The binder covered a largely β-strand surface on elongation factor P from the Wolbachia endosymbiont of Brugia malayi. Aliphatic and aromatic side chains formed the middle of this patch, with acidic and amide groups around its rim. The binder was a 66-residue minibinder that laid two helices across it. All structures and outcomes here were computed, so each change in binding is a prediction rather than a measurement.

Target sequence: MAERANDIRPGQVLEHNGGLFLVVSIMHTQPGKGGAYIQAEMKNIKTGAKLYERFRSDATIRRAILDEEEYIYLFTEGNIVNLMHPSNYEQITINLDLLEEKKIYLQDNMRIKVVTYQDKIIFAHVPDYVRLTVKETESFIKGQTITSSYKPAVLENGMRINVPQFIKEEDKIVVYTPDDSYYERVKE

Starting binder: SYEEENRRQFRMIQLRARGLAKMRQMIAASTNPRRKALLTAVAAEMIEGIARQIAGFKAMRARRGE

Each variant carried one binder substitution and was compared with the parent sequence, meaning the best design up to that point.

## Variant 1: N6Y

N6Y, in helix 1, was computed to be unfavorable. Binder N6 had rested against target Y89. Tyrosine could in principle stack on that ring, but the variant had no reliable pose to support such a pairing, and N6 stayed.

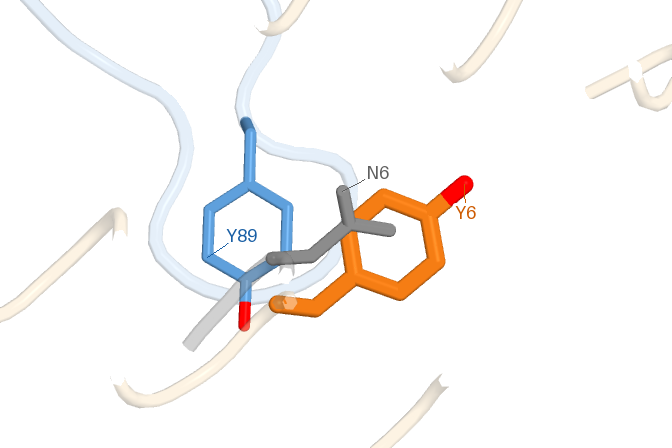
N6Y beside target Y89, with the old side chain in gray, the new one in orange and the target in blue. Only one of the repeated predictions is pictured each time, with dashes for its possible hydrogen bonds; the text follows the consensus of the predictions, so the two can differ.

## Variant 2: A17W

With A17W, further along helix 1, predicted affinity was lower. The alanine methyl had touched target L74, whereas tryptophan could not be placed with confidence. Its indole was probably too large for a spot where the helix ran close to the strand.

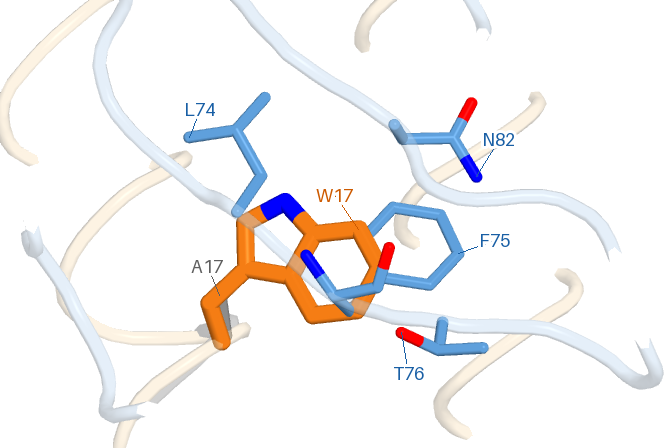
A17W laid onto the parent's pose, with target L74, F75, T76 and N82.

## Variant 3: L20I

The helix 1 substitution L20I ranked lower than the parent sequence. Binder L20 had leaned on target F75, and the isoleucine's contacts were uncertain. The two residues are equal in size, so the cost may have come from branching nearer the backbone, which alters reach and suits a helix less well.

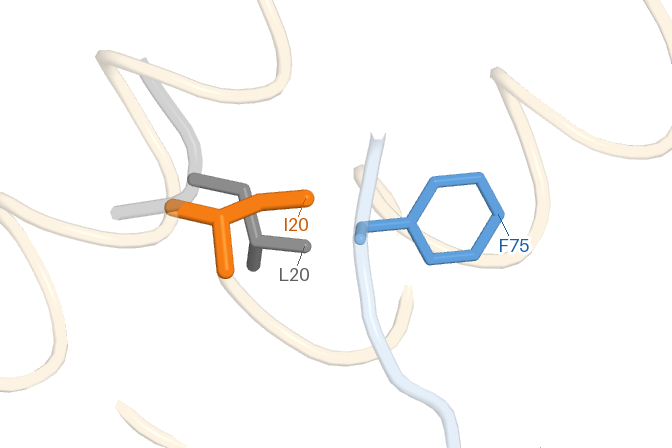
L20I superimposed on the parent's pose near target F75.

## Variant 4: I54Q

In helix 2, I54Q was predicted to weaken binding. Isoleucine had nestled among target F75, M84 and Q91, and no dependable arrangement emerged for glutamine. A polar amide was probably a poor replacement in this mostly nonpolar setting, so I54 was retained.

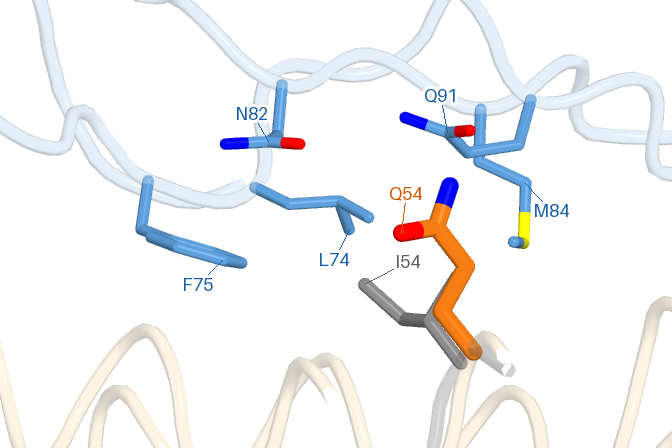
I54Q laid onto the parent's pose, with target L74, F75, N82, M84 and Q91.

## Variant 5: A17Q

A17Q was expected to hurt binding. It exchanged the compact contact between alanine and target L74 for a side chain whose position remained uncertain. Glutamine is more flexible than tryptophan, but it too may have needed more room than the site offered.

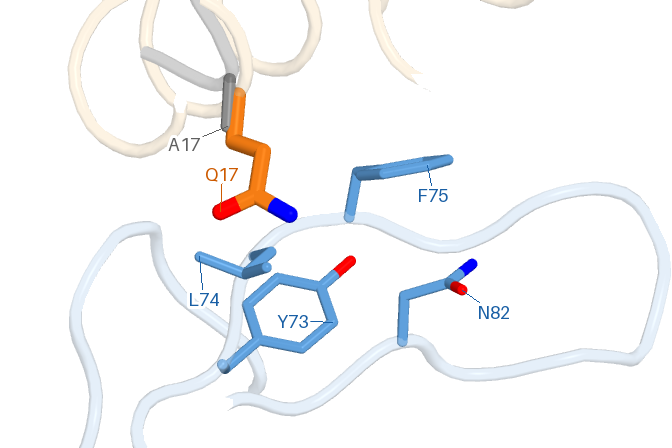
A17Q overlaid on the parent's pose, with target Y73, L74, F75 and N82.

## Variant 6: N6W

Predicted affinity fell with N6W. Where asparagine had met target Y89, tryptophan gave no trustworthy pose. Together with N6Y, this suggested that a large ring did not suit position 6, despite its aromatic neighbor.

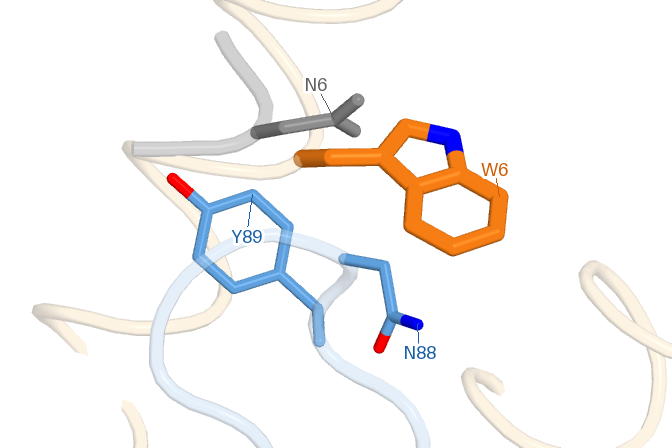
N6W near target N88 and Y89.

## Variant 7: A17I

A17I ranked below the parent sequence. Isoleucine would seem a natural partner for target L74, which alanine had touched, yet its placement was unresolved. Aromatic, polar and aliphatic replacements had now all lost ground, pointing to size as the likely common cause.

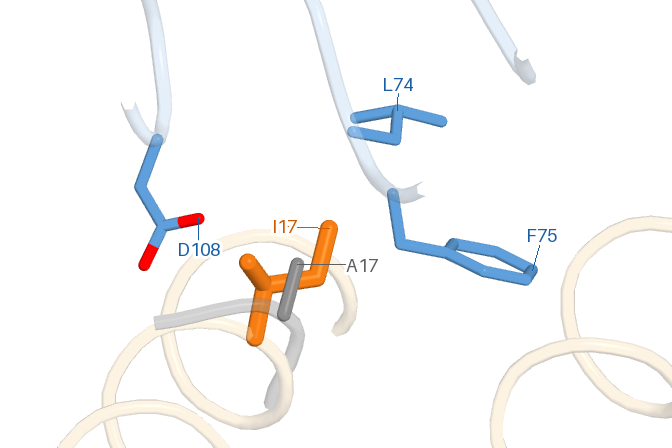
A17I with target L74, F75 and D108.

## Variant 8: F10I

F10I, in helix 1, was computed to be unfavorable. The phenyl ring had spread across target I72, M84, P86 and Y89. Isoleucine had no well-defined pose and was presumably too short to span that hydrophobic patch. The starting binder remained the parent sequence.

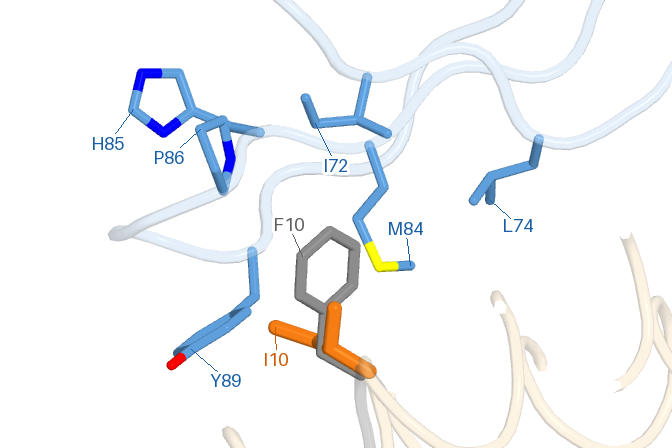
F10I laid onto the parent's pose, with target I72, L74, M84, H85, P86 and Y89.

## Variant 9: I47V

I47V, in helix 2, was predicted to strengthen binding greatly. Isoleucine had contacted target E77, and valine kept that contact while also meeting F75. On the other helix, binder A21 came against target D108. Removing one carbon may have let the binder settle closer to the target, which would account for a gain away from the substitution. V47 was carried forward.

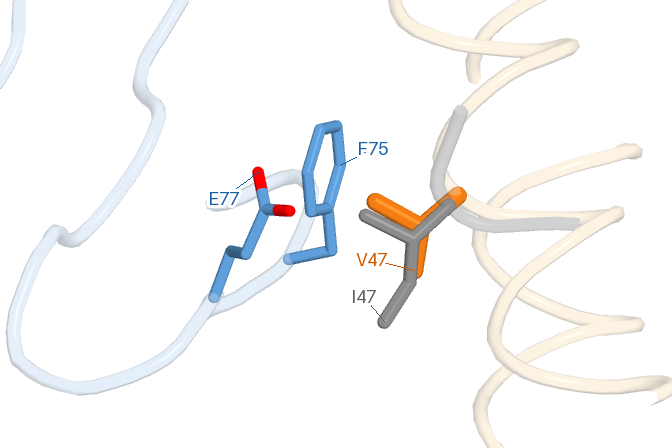
I47V beside target F75 and E77.

## Variant 10: A17F

Made on the new parent sequence, A17F ranked far lower. Alanine had still been lying against target L74, while phenylalanine could not be positioned reliably. The space at position 17 apparently remained tight with V47 present.

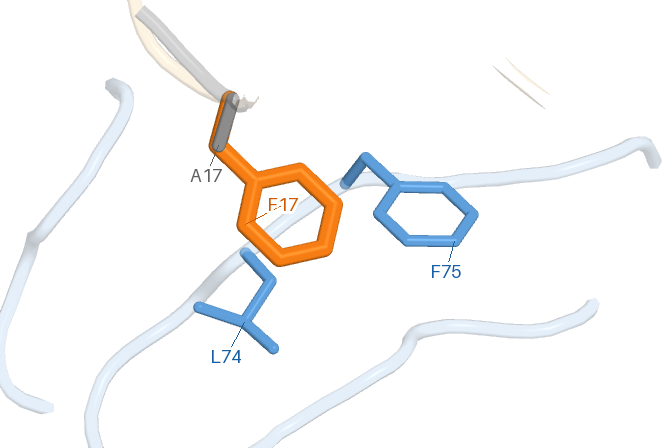
A17F superimposed on the parent's pose, with target L74 and F75.

## Variant 11: L20A

L20A lowered predicted affinity sharply. Leucine had reached target F75, and the alanine variant gave no convincing pose. A methyl group probably could not bridge that distance. Taken with L20I, the result suggested that both the length and the shape of leucine mattered, and L20 stayed.

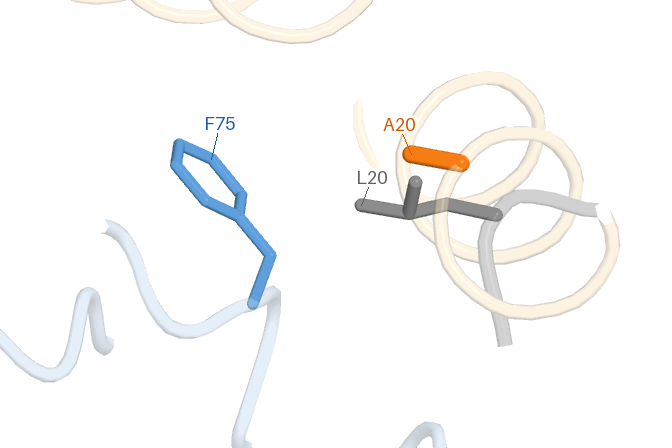
L20A near target F75.

## Variant 12: N6D

N6D was expected to help binding. Aspartate lay against target Y89 just as asparagine had, and binder K58 gained a packing contact with target Q91. Unlike the aromatic replacements, aspartate preserved the size of the side chain, though the contacts did not explain any benefit from its negative charge. D6 joined V47 in the parent sequence.

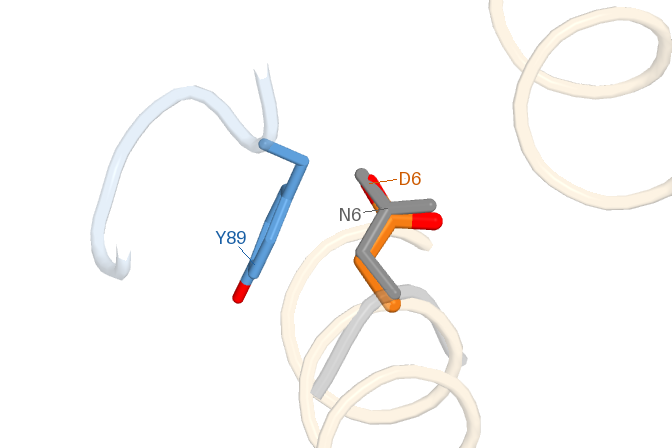
N6D beside target Y89.

## Variant 13: F57Y

The helix 2 substitution F57Y was computed to be strongly unfavorable. Phenylalanine had sat against target M84 and Y89, and tyrosine's placement was left in doubt. The added hydroxyl may have crowded these residues or been buried without a hydrogen-bond partner. F57 was kept.

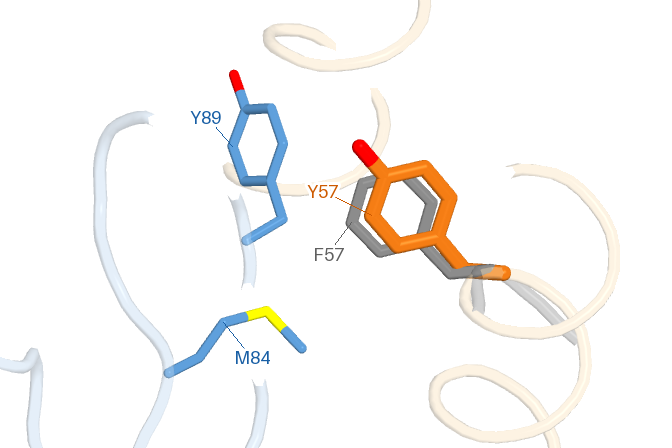
F57Y overlaid on the parent's pose, with target M84 and Y89.

## Variant 14: A51K

With A51K, also in helix 2, predicted affinity was higher. Alanine had made no consistent contact with the target. Lysine lay along target F75 and formed a salt bridge with E77, a good match for a hydrocarbon stem ending in a positive charge. Binder E48 also came near target E77, but any repulsion between those acids was apparently outweighed. K51 was carried forward.

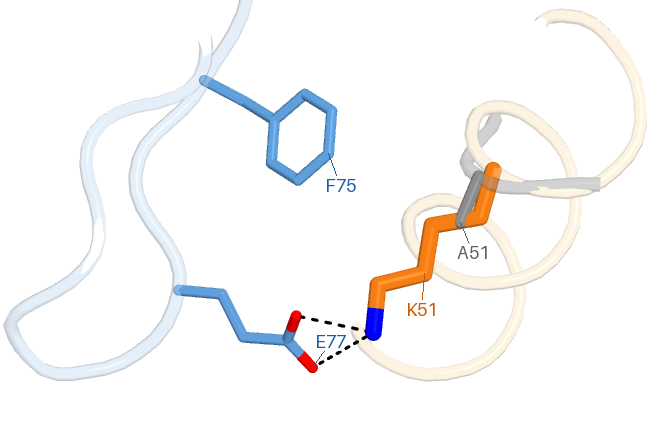
A51K with target F75 and E77.

## Variant 15: K51Q

K51Q was predicted to weaken binding. Glutamine preserved the contact with target F75 but lost the salt bridge to E77, and binder E48 no longer sat close to that acid. Since the variant ranked lower even without this like-charge pairing, the positive charge probably accounted for much of lysine's value. K51 was retained.

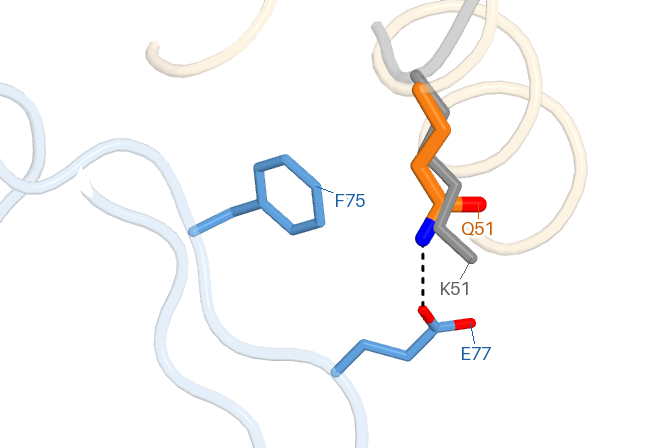
K51Q with target F75 and E77.

## The resulting design

The best design combined I47V, N6D and A51K. It ranked far higher than the starting binder, and its interface was predicted with confidence.

Final sequence: SYEEEDRRQFRMIQLRARGLAKMRQMIAASTNPRRKALLTAVAAEMVEGIKRQIAGFKAMRARRGE

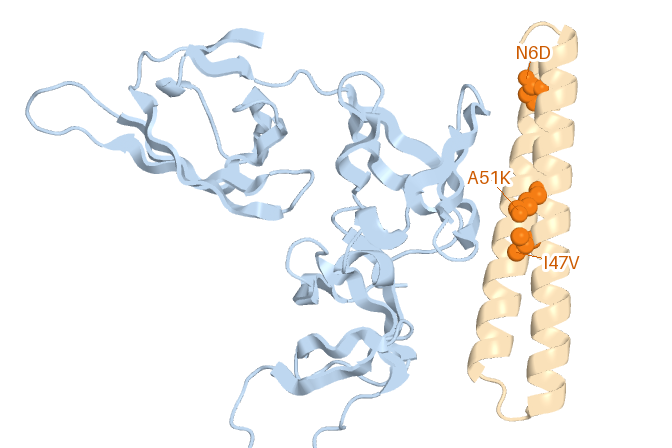
The final complex, with the target in pale blue, the binder in pale orange and the substituted side chains D6, V47 and K51 as orange spheres.

## What the target wanted from a binder

The predictions favored closely fitted nonpolar side chains over target L74, F75, M84 and Y89. On the binder, these were phenylalanines at 10 and 57, alanine at 17, leucine at 20 and isoleucine at 54. Near target F75 and E77, the preferred residues were a compact valine at 47 and a lysine at 51 that could engage both the ring and the acid. Beside target Y89, aspartate ranked highest of the residues tried at 6.

Other contacts in the final model went untested. Binder I13 and I50 extended the nonpolar face, R18 formed a salt bridge with target D108, and Q14 hydrogen-bonded to target N109. Binder R24 and R61 made hydrogen bonds to the target backbone at T76 and N88, respectively.

The predictions argued against bulk at 17, large rings at 6, an amide at 54 and a hydroxyl on the ring at 57. They also disfavored shortening or reshaping the side chains at 10 and 20, and removing the positive charge at 51.